Substitutions in a nanobody against 8-oxo-dGTP diphosphatase

A tryptophan in a surface loop marks this site on the 8-oxo-dGTP diphosphatase of Ruminococcus. Beside it run helices carrying tyrosines, a lysine and several acidic residues. Here a series of nanobody variants is ranked against that surface. Every structure and outcome comes from a model's prediction, and no binding has been measured in an assay.

Target sequence: MMLSKNHKMVSGRLIKTDKSFADLKLSQKEKISDWLFEEYYSLFKSNGYKYSKDFDDEILSNVYAKIELAEIWLPYGELVKYYYSEKRHYEKRANKLSEL

Starting nanobody: EVQLVESGGGVVQPGGSLRLSCAASGFTLSDYLTYWYRQAAGIERELIASITTSGEAEYVKSVKGRFTISRDNSENTMYLQMNSLRAEDTGLYYCAKARKPPYRDATGPGSFVDYWGQGTLVTVSS

Structure prediction before any mutation:
């Protein structure tokens, strides 16, 4: 068995600490995606149903706080990359939802 | 100089309440993600609650519904209201401040913290 420097012992289990977003379990990916949209929409709604680019840091910070408390081992930069790759989808979804 | 000073710890019976304070100096609390951690003897520090710049709070499962993090911006002070205290809540309670921005390779609980307080002791015993 080879041990990698990219691992940490947590509660008796060996956890990989340098996962990409793609390496997460499907349930973790879905949870993070849901959290990102929920934060996006919350700020969008509170700002008169309008997006502002100043929201991005707040969205990322709020979601990473949830990731920390859920003990999901994902580097912050991976969350940032994923958010920006999905932001257009969140924008379209928020606009459609606000029309109802 | 950045400082975080906790107070309000003490001895309390199970089911009781305490309110902890974290007085900050050298920075504006509401500009940063900030936290409460606790540490029982022989155990690593545990993240228990966080509050964002917008005032959004998150809690670990074991304290959700019992503890409330809050902030008074005019006093530059963060609070932890602890209700329905249990023996397992005994420990040293720390406030902490995140770096802004986080390092991109930061991962896991506590990976954002750049400053810690000295801690205040909470003992829950009958």
């Amino acid at each position: 068995m080879m041990l990698s420097k990219n691992h940490k012992m947590v509660s008796g289990r060996l956890i990989k600490t340098d996962k990409s977003f793609a390496d997460l379990k499907l349930s973790q990916k879905e949870k993070i995606s849901d959290w990102l949209f929920e934060e996006y929409y919350s700020l969008f709604k509170s700002n008169g149903y309008k997006y502002s680019k100043d929201f991005d840091d707040e969205i990322l910070s709020n979601v990473y706080a949830k990731i920390e408390l859920a003990e999901i081992w994902l580097p912050y930069g991976e969350l940032v990359k994923y958010y920006y790759s999905e932001k257009r989808h969140y924008e379209k979804r928020a606009n459609k939802l606000s029309e109802l | 100089e950045v400082q975080l000073v906790e107070s309000g710890g003490g001895v309390v019976q199970p089911g009781g309440s305490l309110r902890l304070s974290c007085a900050a100096s050298g920075f504006t609390l509401s500009d940063y993600l900030t936290y409460w951690y606790r540490q029982a003897a022989g155990i690593e520090r545990e993240l228990i609650a966080s509050i964002t710049t917008s005032g959004e709070a998150e809690y670990v499962k074991s304290v959700k519904g019992r503890f409330t993090i809050s902030r008074d911006n005019s006093e530059n002070t963060m609070y932890l209201q602890m209700n329905s205290l249990r023996a397992e809540d005994t420990g040293l309670y720390y406030c902490a401040k995140a770096r802004k921005p986080p390092y991109r390779d930061a991962t896991g609980p506590g990976s954002f913290v750049d400053y810690w307080g000295q801690g205040t002791l909470v003992t829950v015993s009958s």

Numbering is sequential along each chain and follows no antibody scheme. Of the nanobody's three binding loops, CDR1 initially meets target E68, CDR2 meets target E58, N62, K66 and L69, and CDR3 lies against target W73, P75 and Y76. Each variant is built from and compared with the template, meaning the best design so far. All substitutions are in the nanobody.

R104->S shortens a CDR3 arginine that rests against target G77 and V80 and forms backbone hydrogen bonds with target Y76 and G77. The variant is inferior by the score, and its placement on the target is uncertain. Serine has the same backbone groups, so the loss probably lies in the long side chain's packing.

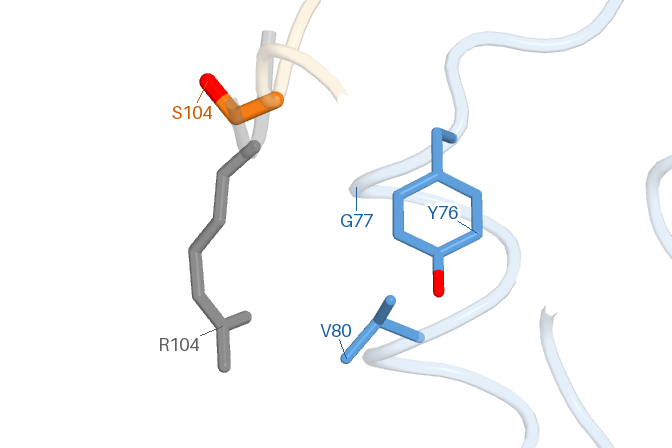
R104->S beside target Y76, G77 and V80, with the old side chain gray, the new one orange and target residues blue. Only one of the repeated predictions is pictured each time, with dashes for its possible hydrogen bonds; the text counts only contacts that most of the models share.

Y103->L replaces a CDR3 tyrosine that only grazes target Y76. The score is essentially level, and the template is kept. Leucine makes the same marginal contact, suggesting that neither the ring nor its hydroxyl is essential.

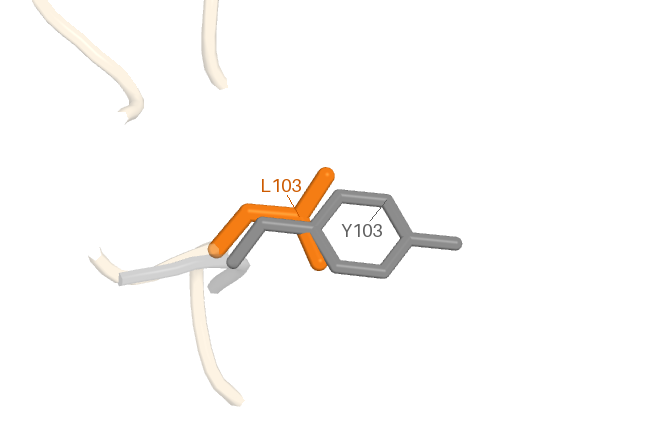
Y103->L, with no target residue near enough to be drawn.

S54->F/E58->A/D105->T/G110->Y alters two loops. In CDR2, S54 hydrogen-bonds to target E58, while the nanobody's own E58 forms a salt bridge with target K66 and touches target L69. In CDR3, D105 and G110 skim target P75 and E68, respectively. By the score this variant is far inferior, and no reliable pose emerges. Lost polar contacts or crowding by the new rings could be responsible, but the effects cannot be separated.

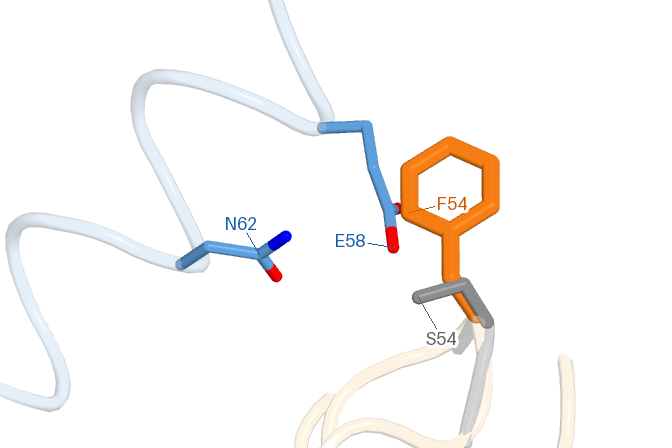
S54->F near target E58 and N62, with the variant laid onto the template's pose.

S54->D changes only the serine that hydrogen-bonds to target E58. The result is inferior by the score. Its contacts cannot be read with confidence, but a likely cause is that a hydrogen-bond donor has become a negative charge facing another negative charge.

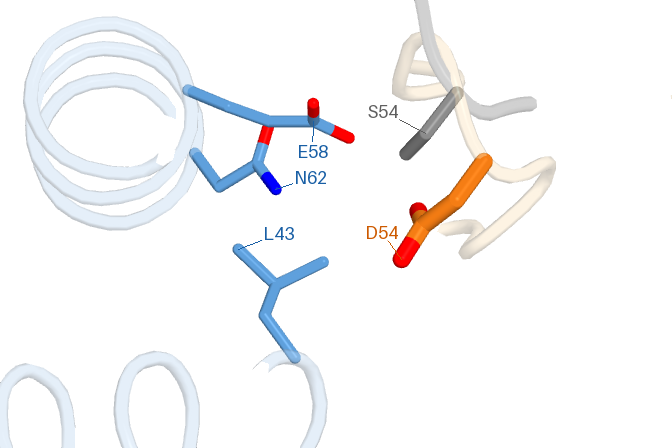
S54->D with target L43, E58 and N62.

In CDR1, L33->Q puts an amide in place of a leucine lying just within reach of target S61 and E68. This proves inferior by the score, with no dependable pose. Such faint contacts do not explain the result, though leucine may help support the neighboring loops.

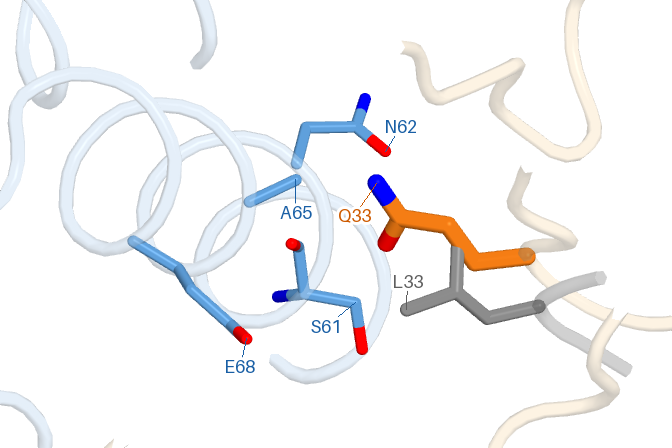
L33->Q with target S61, N62, A65 and E68.

Y103->N returns to the tyrosine at the fringe of target Y76. The variant is inferior by the score and cannot be placed confidently. Since leucine is tolerated here, the position may need a fairly large, hydrophobic side chain, perhaps to maintain the shape of CDR3.

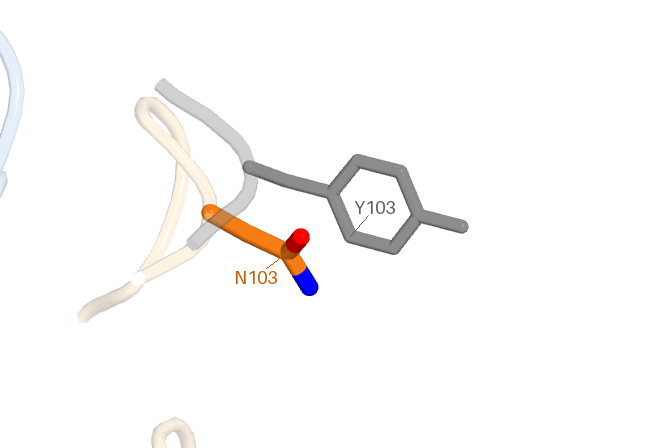
Y103->N, with no target residue within drawing distance.

T107->P acts on a CDR3 threonine that nestles against target T17, W73 and P75 and hydrogen-bonds to the backbone of target L74. Proline is inferior by the score and leaves the pose in doubt. Its ring restricts the backbone and lacks threonine's branched shape, either of which could spoil the fit.

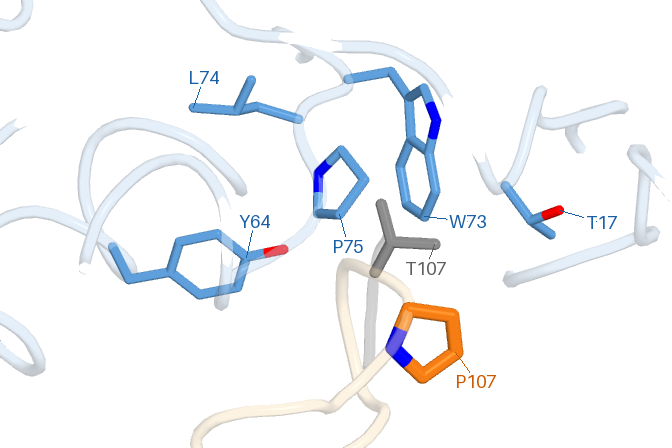
T107->P among target T17, W73, L74 and P75.

G108->V adds a side chain to the adjacent glycine, which lightly brushes target Y64, E68 and W73. The score marks this variant as far inferior, and there is no trustworthy pose. Glycine fits tight spaces and allows backbone angles that valine disfavors, and the loop may depend on either property.

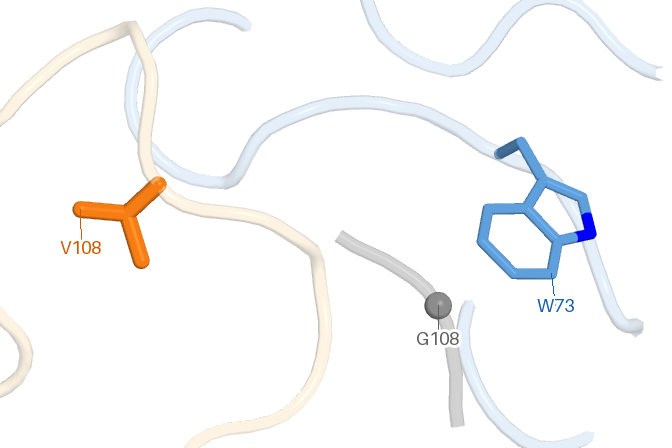
G108->V near target W73, with the variant laid onto the template's pose.

A106->L enlarges a CDR3 alanine whose backbone hydrogen-bonds to that of target Y76. It is inferior by the score, with the new contacts unresolved. Backbone pairing requires the chains to approach closely, which a bulkier side chain may prevent.

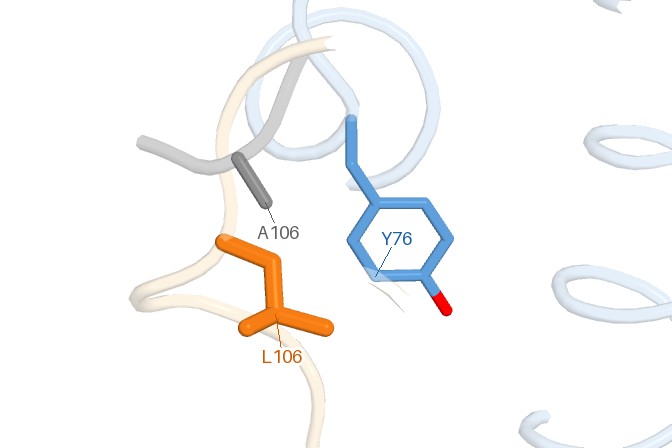
A106->L beside target Y76.

E56->D/R104->N/S111->I/F112->L combines a CDR2 change with three in CDR3. E56 forms a salt bridge with target K66, R104 lies along target Y76, G77 and V80, S111 has no consistent partner, and F112 leans on target Y64 and Y76. The combination is far inferior by the score and yields no convincing pose. Shorter side chains at 56 and 104 may fail to reach their partners, although no single substitution can be blamed.

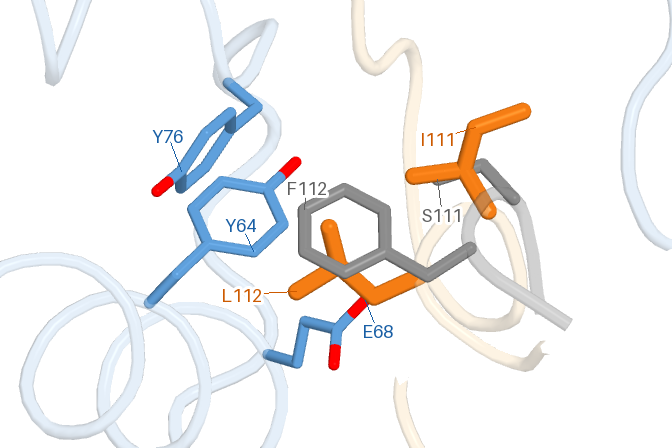
F112->L and S111->I with target Y64, E68 and Y76.

E56->I removes a charge that pairs with target K66 but also sits close to the like charge of target E39. By the score, isoleucine is inferior. The pose is uncertain, but the salt bridge plausibly contributes more than the nearby repulsion costs.

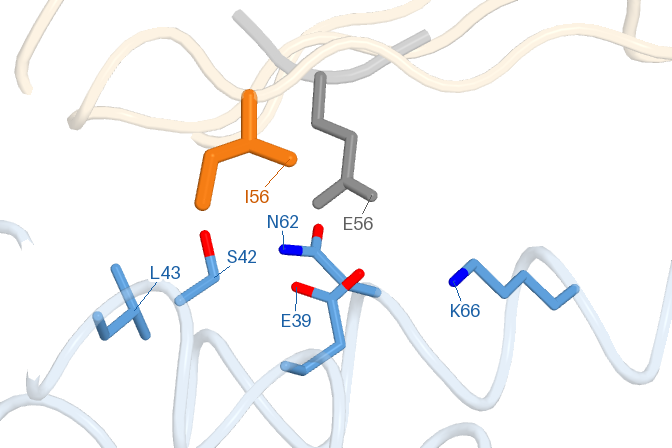
E56->I with target E39, N62 and K66.

T52->Q/S54->T/D105->L/P109->I changes the CDR2 residues that hydrogen-bond to target N62 and E58, respectively. In CDR3, D105 is at the edge of target P75, and P109 rests on target W73. This variant is far inferior by the score, without a reliable placement. Disturbed hydrogen bonds and the loss of proline's rigidity are both possible causes.

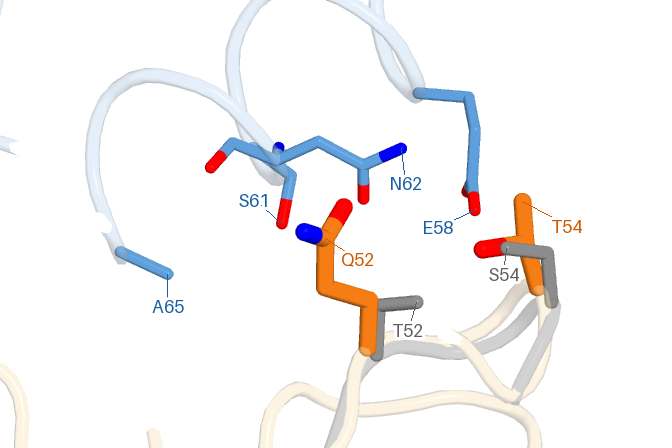
T52->Q and S54->T near target E58, S61, N62 and A65, with the variant laid onto the template's pose.

T107->S keeps the hydroxyl that bonds to the backbone of target L74 but removes a methyl group from the residue facing target T17, W73 and P75. Serine is inferior by the score, and its contacts are uncertain. A hydroxyl alone appears insufficient, which points to a role for the side chain's bulk and shape.

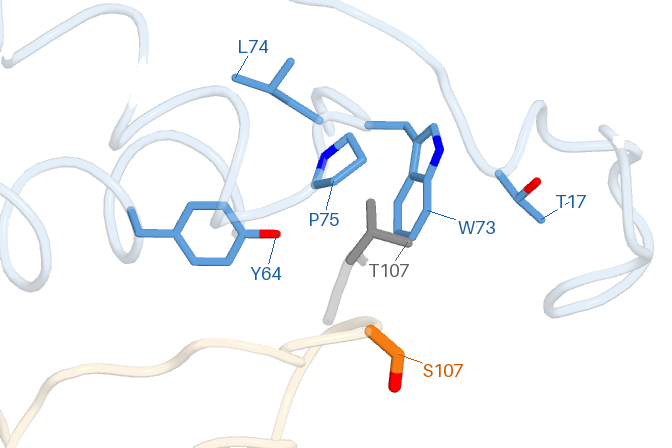
T107->S among target T17, W73, L74 and P75.

Y35->R/T53->S/E56->L/R104->K spans all three loops. Y35 touches and hydrogen-bonds to target E68, T53 grazes target E58, E56 pairs with target K66, and R104 meets target Y76, G77 and V80. Together the substitutions are inferior by the score, with no firm pose. Losing the charge at 56 would fit the isoleucine result, but the other changes may also contribute.

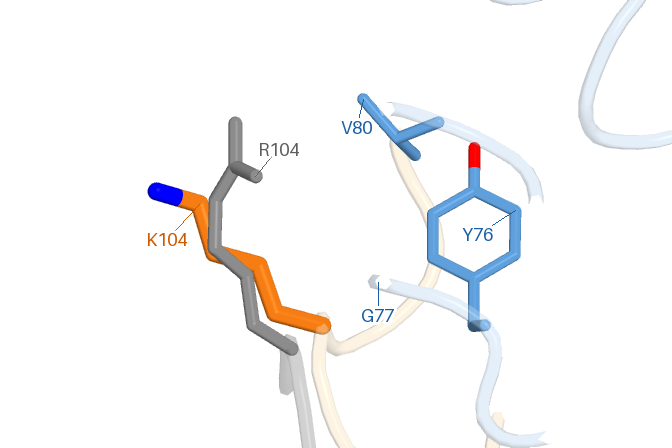
R104->K with target Y76, G77 and V80.

T107->V exchanges the threonine's hydroxyl for a methyl group, giving up the hydrogen bond to target L74. The variant is superior by the score and becomes the template. Valine sits against target T17, W73 and P75 and now packs against L74 as well. Taken with serine and proline, this suggests that the largely nonpolar niche prefers a compact, branched side chain and has little need of the hydrogen bond.

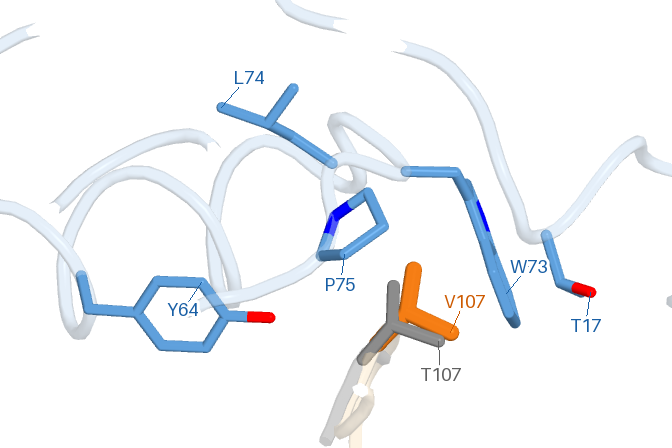
T107->V among target T17, W73, L74 and P75.

T53->R/E58->N/P101->R/F112->L is made on the template carrying V107. There, T53 in CDR2 and P101 in CDR3 have no steady partners, nanobody E58 pairs with target K66 and touches target L69, and F112 lies against target Y64 and Y76. By the score the variant is far superior, and all four substitutions are carried forward.

R53 forms a salt bridge with target E58, and R101 forms one with target D57. N58 still touches target K66 without the charge pair, and L112 keeps both tyrosine contacts. Elsewhere, framework Y37 replaces Y35 as the hydrogen-bond partner of target E68, L33 shifts from target A65 to S61, and P109 reaches target V10. Matching an acidic patch with positive charges is a plausible explanation, though no substitution is tested alone. F112->L also appears in a far inferior variant, showing how little a group's result says about one member.

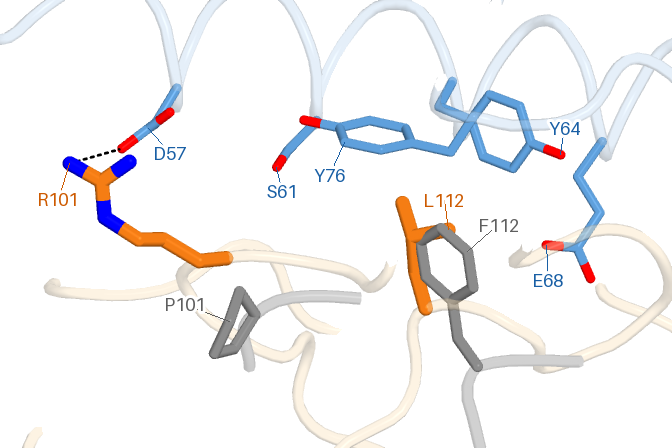
F112->L and P101->R with target D57, S61, Y64 and Y76.

T52->N replaces a CDR2 threonine that, in this template, rests against target N62. Asparagine is superior by the score and joins the template. It touches the same target residue, while over in CDR3, R104 gains a salt bridge with target D57. The local contacts do not explain the gain, which may reflect a small adjustment of the whole interface.

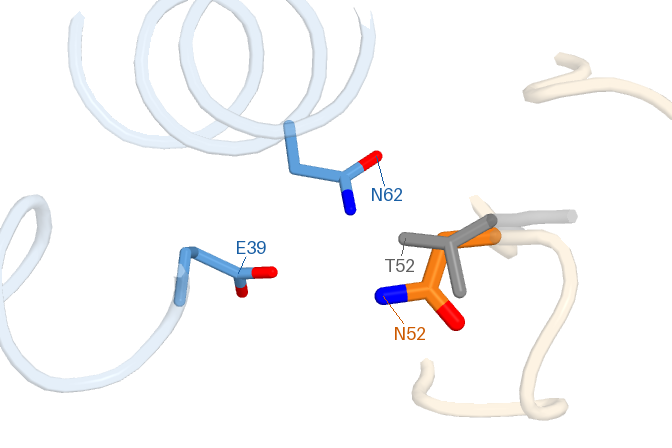
T52->N with target E39 and N62.

S50->G strips the side chain from a CDR2 serine in slight contact with target A65 and L69. The variant is inferior by the score, so serine stays. Glycine brushes only target L69. The hydrogen bond to target E68 passes from Y37 back to Y35, L33 gains contact with target A65 as framework L47 loses it, and framework E46 is no longer near the like charge of target E71. Serine may help hold the surrounding residues in a favorable arrangement that the more flexible glycine does not preserve.

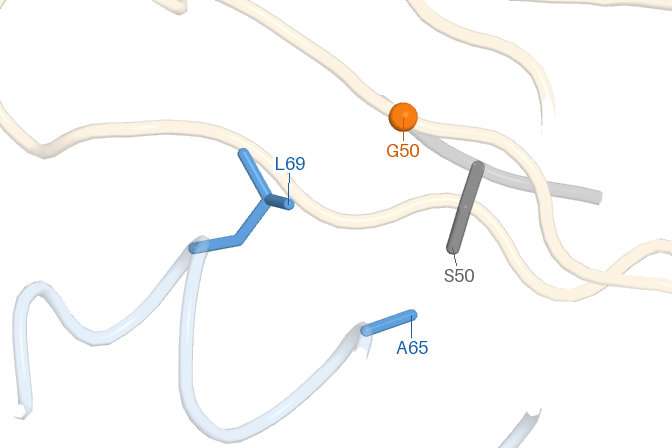
S50->G with target A65 and L69.

The best design overall carries T52->N/T53->R/E58->N/P101->R/T107->V/F112->L. It is far superior to the start by the score, and its interface is predicted with confidence.

Final nanobody: EVQLVESGGGVVQPGGSLRLSCAASGFTLSDYLTYWYRQAAGIERELIASINRSGEANYVKSVKGRFTISRDNSENTMYLQMNSLRAEDTGLYYCAKARKRPYRDAVGPGSLVDYWGQGTLVTVSS

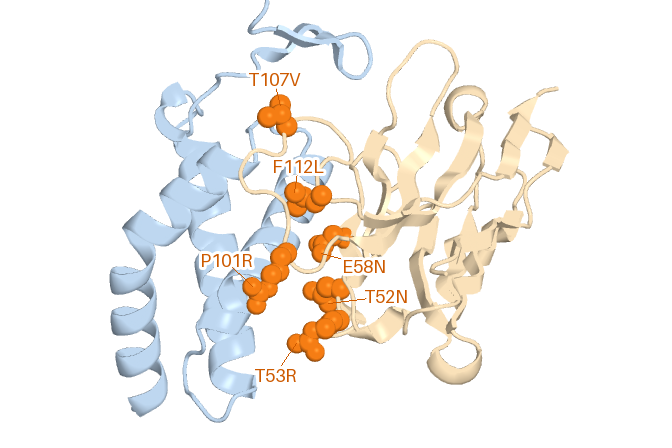
The final complex, with the target pale blue, the nanobody pale orange and side chains that differ from the start as orange spheres.

Against this target, the predictions favor nonpolar packing near the tryptophan and complementary charges along the helices. In CDR3, they favor a compact, branched hydrophobic residue at 107 against target W73. Nearby, L112 covers target Y64 and Y76, P102 meets target D57 and Y76, and P109 meets target V10. A long, basic side chain suits 104, where arginine pairs with target D57 and touches target V80 while its backbone bonds to target G77. R101 arrives with the largest gain, but its salt bridge is not among the final contacts.

In CDR2, the favored pattern is a positive charge at 53 opposite target E58, a negative charge at 56 opposite target K66, and asparagine at 52 against target N62. The framework also contributes, with Y37 hydrogen-bonding to target E68 and the nonpolar L47 and V60 against target L69.

The predictions disfavor added bulk at 106 or 108, serine or proline at 107, serine at 104, an acid at 54 and a hydrophobic replacement at 56. They also disfavor polar amides at 33 and 103 and glycine at 50, so a residue that hardly meets the target is not necessarily free to change.